User: What surface does this nanobody cover on its target, a bacterial HEPN domain-containing protein?

Target: MQAEDIINYWRDSSDKDYLTMMNLFKSKDYHWSLFLGHLVIEKLLKALFVKNVAEENVPRTHNLLLLANKAGLSTDNTREDLLDLITTFNISTRYPDYQQTFYKKCTDTYTEERITEIKELRLWLISILESN

Starting binder: EVQLVESGGGLVQPGGSLTLSCAASGSTIDDYYMAWYRQAPGKKRELVAGIFPNGRTFYMDSVKGRFTISRDNAKNSVYLQMNSLRAEDTAVYYCAAVKTTDDGLDKYYWGQGTLVTVSS

Modelled complex:
């Protein structure tokens, strides 16, 4: 399998999750929307890893800051904090101990603000991928 | 549909400064992610910097600390202030506007480019 095919796989998969994220937001399934938002960013970082590192064995992790570092992206403290925050959306949805607290935290205002941040991060990562 | 025209390119000595402008027409840029890309001779086009509608910015490492992207929505324009220029900054610089449609498509609109040459 060629590197370009693997990059396109992760990018296309991320685009599908983006649509699901937006549909879940519209239906007010807020914590599930943010779970999908994590997958959107994770998959773009995996695409960047393949592009920048030229290695087929993509790290099997949900930790976005780790993926960004392995993909060779330079981040500042604000972006690092955001990546760590979005990583928690995967953890908080998957584990029952955290689900009730996270569900209550995900008001429409909280979720909309996080979706805005995820959309911006997505466009930044896509703009890097658009570099030939 | 937005149309973009870059200006401000030219010949400058190493260590010098230059300001690029990107004037938009046909639509306002208020909702667009705006970016500068560059393409050096024989090289692939690469991202330089980007700026979101809310003013949040991103820079690639090669230009961080030397270049500043800004936007003026009232003038429908984006700028790239380039300081401490190096020979490696020689390239055609392109302005891009990016919008994600309701069905998830990322549409890119490009200017024609403006040439920056950094030479003694």
């Amino acid at each position: 399998m060629q590197a370009e095919d693997i990059i396109n796989y992760w990018r296309d998969s991320s685009d599908k999750d983006y649509l699901t994220m937006m549909n879940l937001f519209k239906s007010k399934d807020y914590h599930w929307s943010l779970f999908l938002g994590h997958l959107v960013i994770e998959k773009l970082l995996k695409a960047l890893f393949v592009k920048n590192v030229a290695e087929e064995n993509v790290p099997r992790t949900h930790n976005l800051l780790l993926l960004a570092n392995k993909a060779g992206l330079s981040t500042d403290n604000t972006r690092e904090d955001l990546l760590d925050l979005i990583t928690t959306f995967n953890i908080s949805t998957r584990y029952p101990d955290y689900q009730q607290t996270f569900y209550k935290k995900c008001t429409d205002t909280y979720t909309e603000e996080r979706i805005t941040e995820i959309k911006e991060l997505r466009l930044w990562l896509i703009s890097i991928l658009e570099s030939n | 549909e937005v149309q973009l025209v870059e200006s401000g390119g030219g010949l400058v000595q190493p260590g010098g400064s230059l300001t690029l402008s990107c004037a938009a027409s046909g639509s306002t840029i208020d909702d667009y992610y705006m970016a500068w890309y560059r393409q050096a001779p024989g090289k692939k086009r690469e991202l330089v910097a980007g700026i979101f509608p809310n003013g949040r910015t991103f820079y690639m490492d090669s230009v961080k600390g030397r270049f500043t992207i800004s936007r003026d929505n009232a003038k429908n324009s984006v700028y790239l202030q380039m300081n401490s220029l190096r020979a490696e900054d020689t390239a055609v610089y392109y302005c891009a506007a990016v919008k994600t449609t309701d069905d998830g498509l990322d549409k890119y609109y490009w200017g024609q480019g403006t040439l920056v040459t950094v030479s003694s």

Advisor: It covers a mostly helical patch, running from target E120 to the tail at N132 and extending to R11, D15, Y18 and R79. Numbering is sequential along each chain, with no antibody scheme. All structures and binding effects here are a model's presumably reasonable guesses, not measurements.

User: What comes of swapping the binder's Y to I at position 33, F to E at 58, D to N at 103 and G to P at 104?

Advisor: This variant is predicted to weaken binding greatly. In the starting design, our incumbent, Y33 hydrogen-bonds to target S127 and F58 rests against target R79 and W124. Losing both rings may cost packing, but no reliable pose emerges to confirm that.

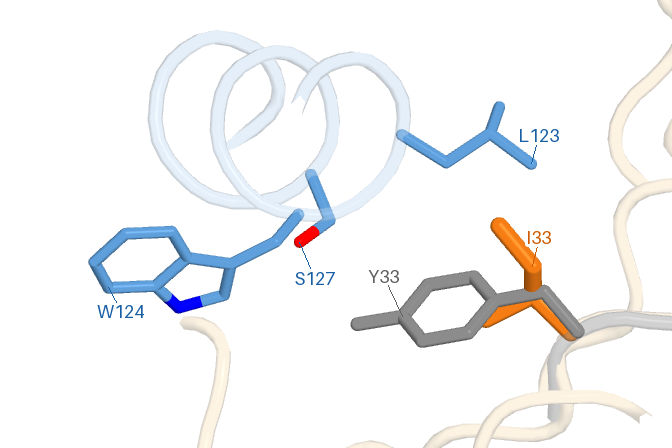
Y to I at 33, overlaid on the incumbent's pose near target S127, with the old side chain gray, the new orange and target residues blue. Here and below, any dashes link polar atoms that lie close in one sampled model; the discussion ignores those that don't recur across predictions.

User: And F to Y at position 52, in CDR2?

Advisor: Predicted binding weakens sharply. F52 lies against target E120 and L123. The swap adds only a hydroxyl, and with the variant's placement uncertain, the contacts leave the loss unexplained.

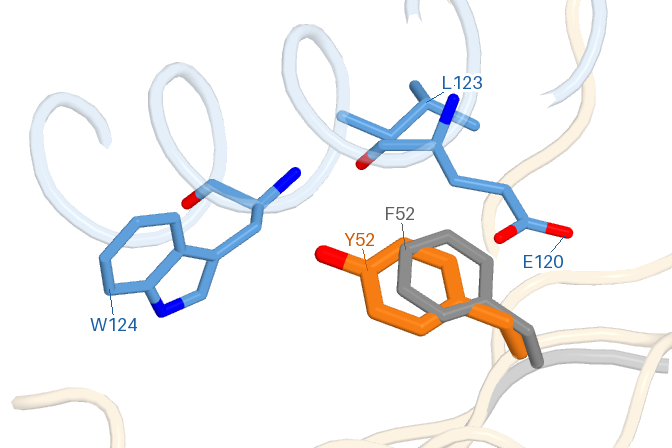
F to Y at 52, overlaid near target E120, L123 and W124.

User: What about F to H at 58, T to K at 100, G to S at 104 and Y to H at 108?

Advisor: Much weaker binding is expected. Binder F58, T100 and Y108 normally meet target W124, Y18 and E130, respectively. Smaller, polar histidines may replace the rings poorly, though the new contacts cannot be trusted.

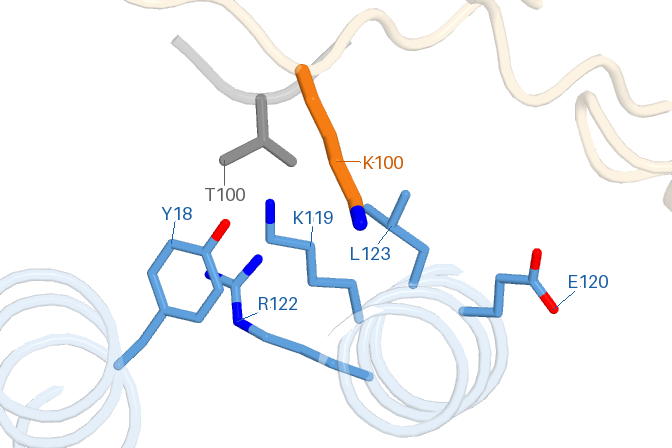
T to K at 100, overlaid near target Y18, K119 and R122.

User: Suppose we take N to E at 54, F to S at 58, D to G at 102 and D to S at 103?

Advisor: That is predicted to weaken binding severely, leaving no clear pose. N54 hydrogen-bonds to target E120, which a glutamate might repel, and serine cannot match the reach of F58 toward target W124.

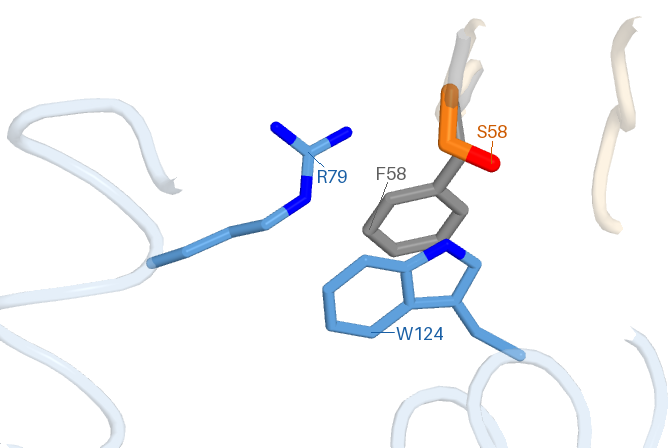
F to S at 58, overlaid near target R79 and W124.

User: How do Y to I at 33, R to K at 56, F to W at 58 and Y to I at 108 fare?

Advisor: Modelled binding is far weaker. The swaps remove the hydroxyl that bonds to target S127, alter the salt-bridge partner of target E120 and reshape two other packing residues. With no dependable pose, the cause stays open.

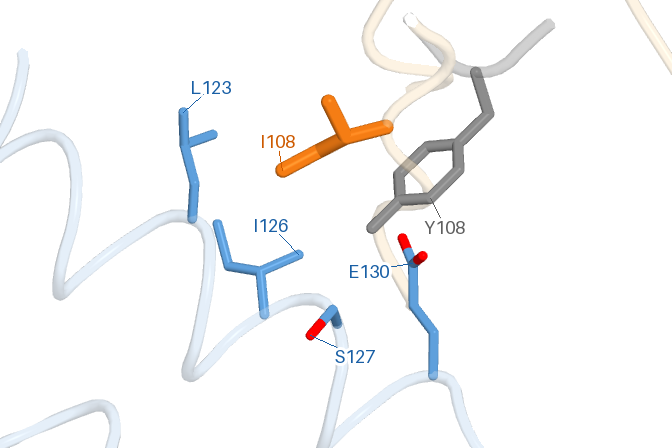
Y to I at 108, beside target I126 and E130.

User: What does G to M at position 104 do alone?

Advisor: It is predicted to weaken binding drastically, and the complex becomes uncertain. This CDR3 glycine only grazes target Y18, L19 and R122, so perhaps the loop needs its flexibility or small size.

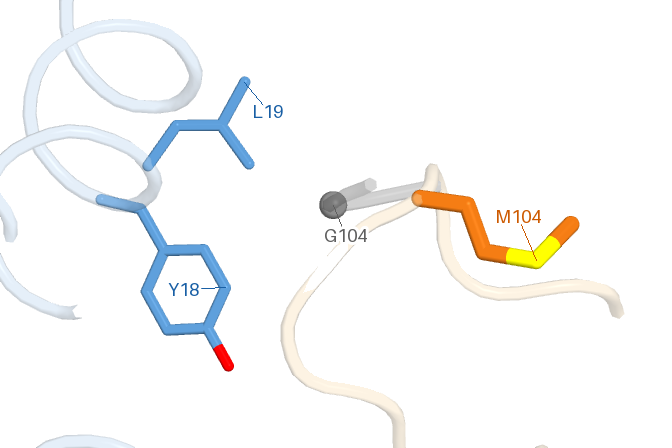
G to M at 104, beside target Y18 and L19.

User: And F to P at 52, Y to M at 59, D to M at 102 and D to N at 103?

Advisor: The prediction is much weaker binding, without a settled pose. Of these residues only F52 makes substantial contact, with target E120 and L123. Proline removes that ring and could distort the CDR2 backbone.

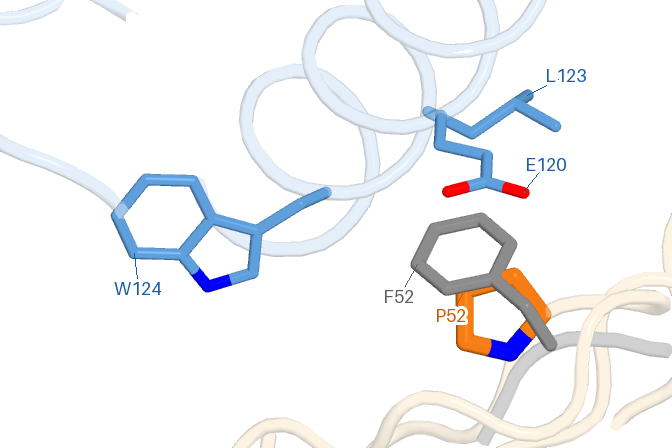
F to P at 52, overlaid near target E120 and L123.

User: What follows from Y to T at 33, F to R at 52, F to Y at 58 and D to V at 102?

Advisor: Binding is expected to weaken greatly. The residues covering target S127, L123 and W124 change together, and charged arginine may suit the leucine poorly, but the model offers no firm new arrangement.

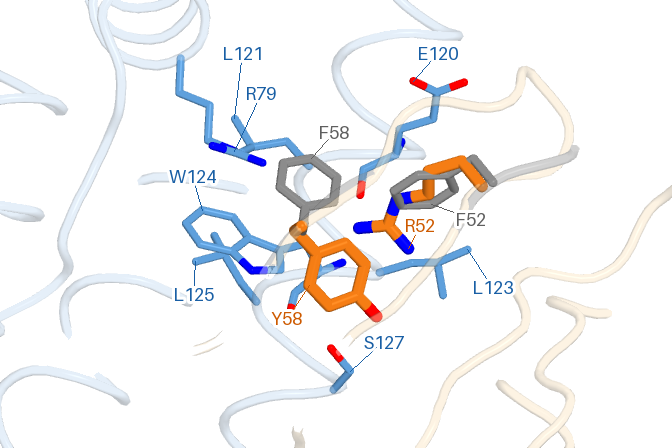
F to R at 52 and F to Y at 58, overlaid near target R79, L123 and W124.

User: How about Y to D at 33, N to S at 54, R to K at 56 and F to S at 58?

Advisor: Computed binding weakens steeply, with no convincing placement. Both polar partners of target E120 change, and the rings against target S127 and W124 give way to short side chains that probably bury less surface.

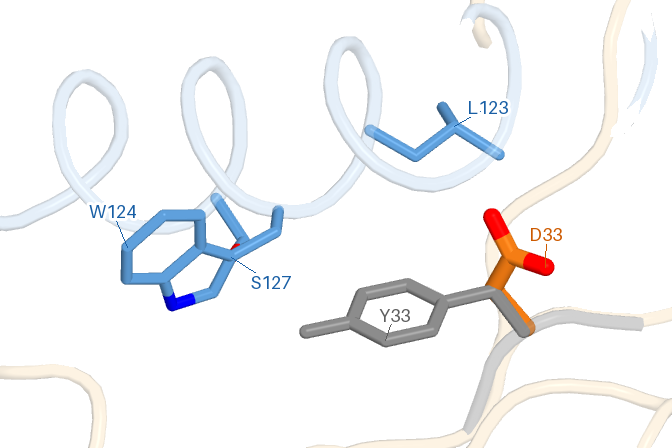
Y to D at 33, overlaid near target L123, W124 and S127.

User: And Y to F at position 108, in CDR3?

Advisor: This swap is predicted to strengthen binding, and the variant becomes the incumbent. Y108 leans on target E130, while F108 keeps that contact and adds target I126. Without its hydroxyl, the ring plausibly fits better against that nonpolar side chain.

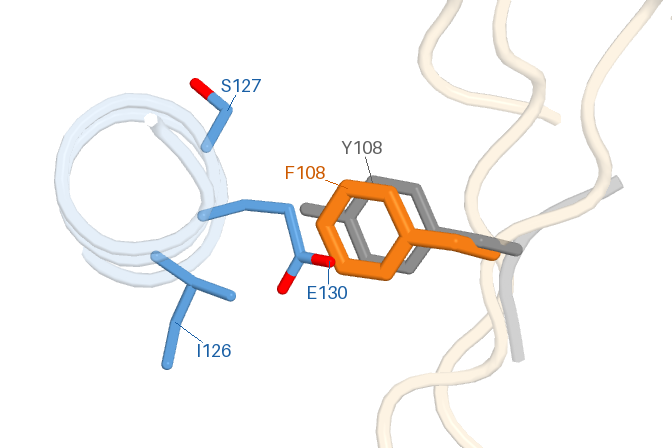
Y to F at 108, beside target I126, S127 and E130.

User: From there, what about F to K at position 52?

Advisor: Far weaker binding is predicted, and the pose is unresolved. A flexible, charged lysine seems a poor substitute for a ring against target L123, even with acidic E120 nearby.

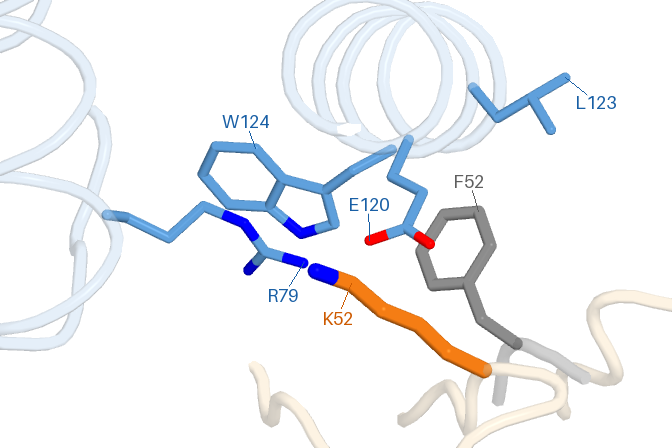
F to K at 52, beside target E120 and L123.

User: What happens with F to Y at 52, F to I at 58, T to N at 100 and D to S at 106?

Advisor: Together they strengthen predicted binding, and all four carry forward. Y52 keeps the old packing and hydrogen-bonds to the backbone of target E120. I58 touches target W124 but not R79. N100 leaves target Y18 for K119, R122 and L123. S106 gives up salt bridges to target R11 and R122, but also removes a negative charge beside target D15. Since tyrosine at 52 fares badly alone in the starting design, its effect apparently depends on the other swaps.

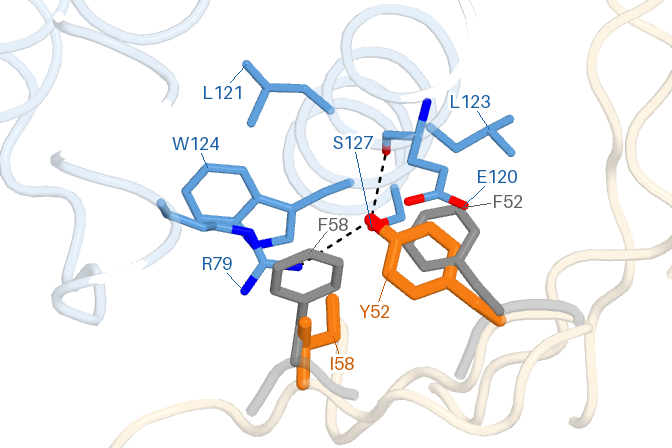
F to Y at 52 and F to I at 58, beside target E120, L123 and W124.

User: And S to A at position 106?

Advisor: It is predicted to weaken binding, so serine stays. S106 has no steady partner and alanine gains contact with target I126, but binder R45 and N100 lose hydrogen bonds to the target backbone at E130 and K119. Those losses may outweigh the gain.

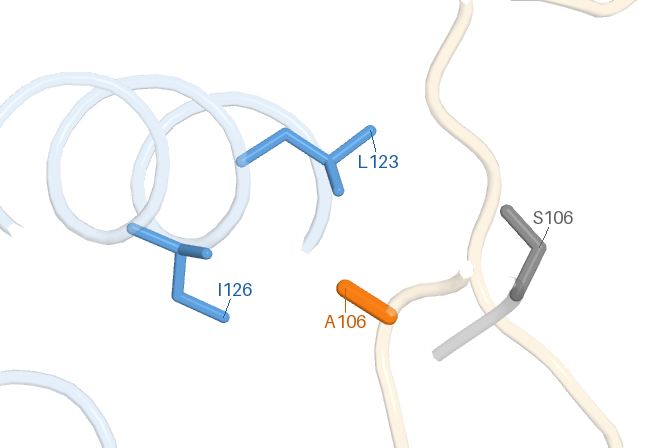
S to A at 106, beside target L123 and I126.

User: What of Y to D at 32, Y to L at 33, N to T at 54 and I to F at 58?

Advisor: Modelled binding strengthens, making this variant the incumbent. In CDR1, position 32 still has no steady contact, while L33 trades the bond to target S127 for nonpolar packing with L123. T54 hydrogen-bonds to target E120, which N54 by now only brushes, and F58 keeps contact with target W124. Elsewhere, binder S106 gains bonds to target D15 and binder N100 loses target K119. No single swap can take the credit.

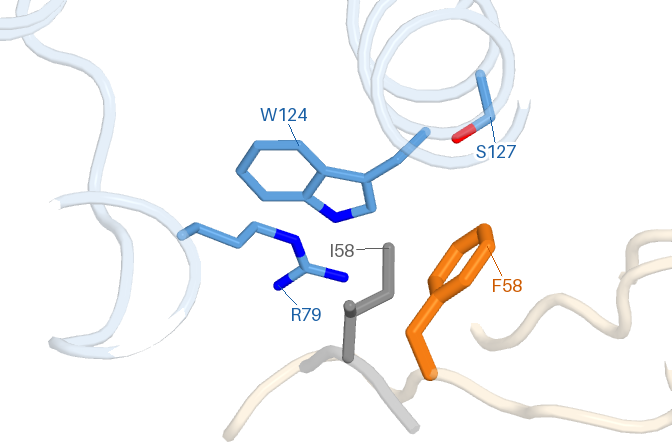
I to F at 58, beside target R79, W124 and S127.

User: How do L to Y at 33, D to N at 103, S to Q at 106 and F to Y at 108 compare?

Advisor: They are predicted to weaken binding greatly. Y33 regains target S127, N103 skims target L19, and Y108 keeps the ring's contacts. However, Q106 abandons serine's bonds to target R11 and D15 for R122 and L123. Binder R45 also loses its salt bridge to target E130, and T54 its bond to target E120. These polar losses may explain the drop.

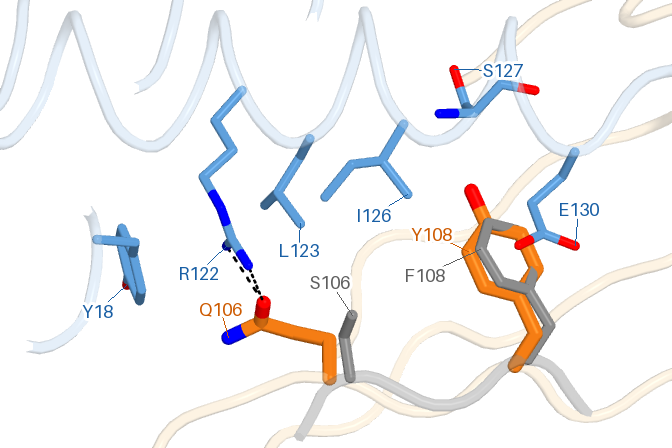
S to Q at 106 and F to Y at 108, with the old binder overlaid on the new pose, near target R122, I126 and E130.

User: And L to V at 33, F to L at 58, S to Y at 106 and F to H at 108?

Advisor: Expected binding is much weaker, with no trustworthy pose. The side chains against target L123, W124 and I126 all shrink, while tyrosine may be too bulky where serine meets target R11 and D15.

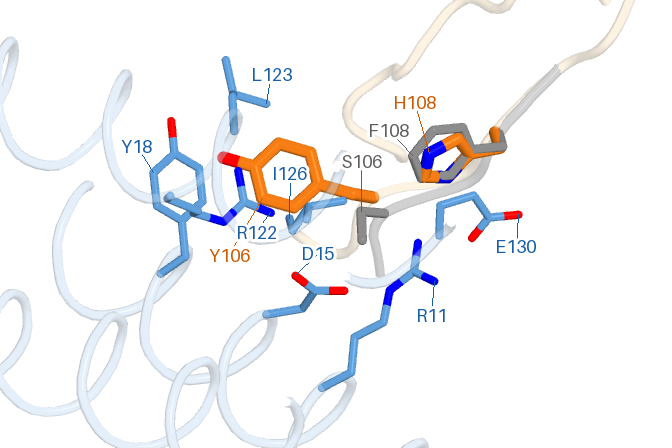
S to Y at 106 and F to H at 108, overlaid near target R11, D15 and I126.

User: Which design comes out best overall?

Advisor: The incumbent carrying D32, L33, Y52, T54, N100, S106 and F108, with F58 restored. Its interface is confidently modelled, and it is predicted to bind far more strongly than the start.

Final binder: EVQLVESGGGLVQPGGSLTLSCAASGSTIDDDLMAWYRQAPGKKRELVAGIYPTGRTFYMDSVKGRFTISRDNAKNSVYLQMNSLRAEDTAVYYCAAVKNTDDGLSKFYWGQGTLVTVSS

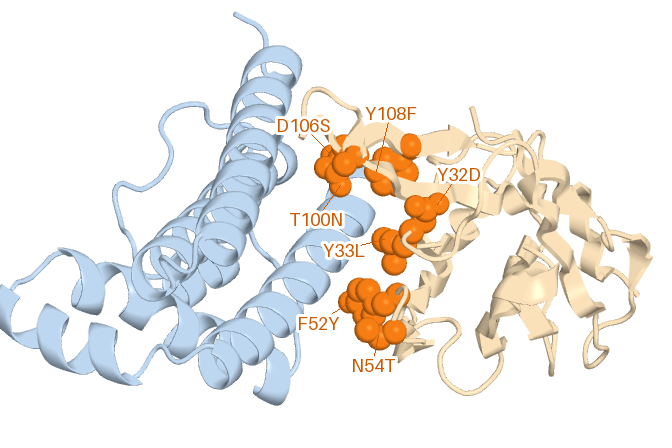
The final complex, with the target pale blue, the binder pale orange and side chains that differ from the start as orange spheres.

User: So what does this target want from a binder?

Advisor: The predictions favor nonpolar and aromatic packing along its last helix: binder L33 and Y52 on target L123, F58 on target W124, and F108 on target I126 and E130. Only the gain at 108 is isolated by a single swap.

Around that core, they favor polar partners, with binder T54 and R56 meeting target E120 and a small S106 meeting target R11 and D15. Framework Y37, K44, R45, L47 and W110 hold the target's end, though no swap tests them.

They disfavor lysine at binder position 52, methionine for glycine at 104 and alanine at 106. Combinations with larger residues at 106, or serine, glutamate or histidine at 58, also fare poorly, although the accompanying swaps may share the blame.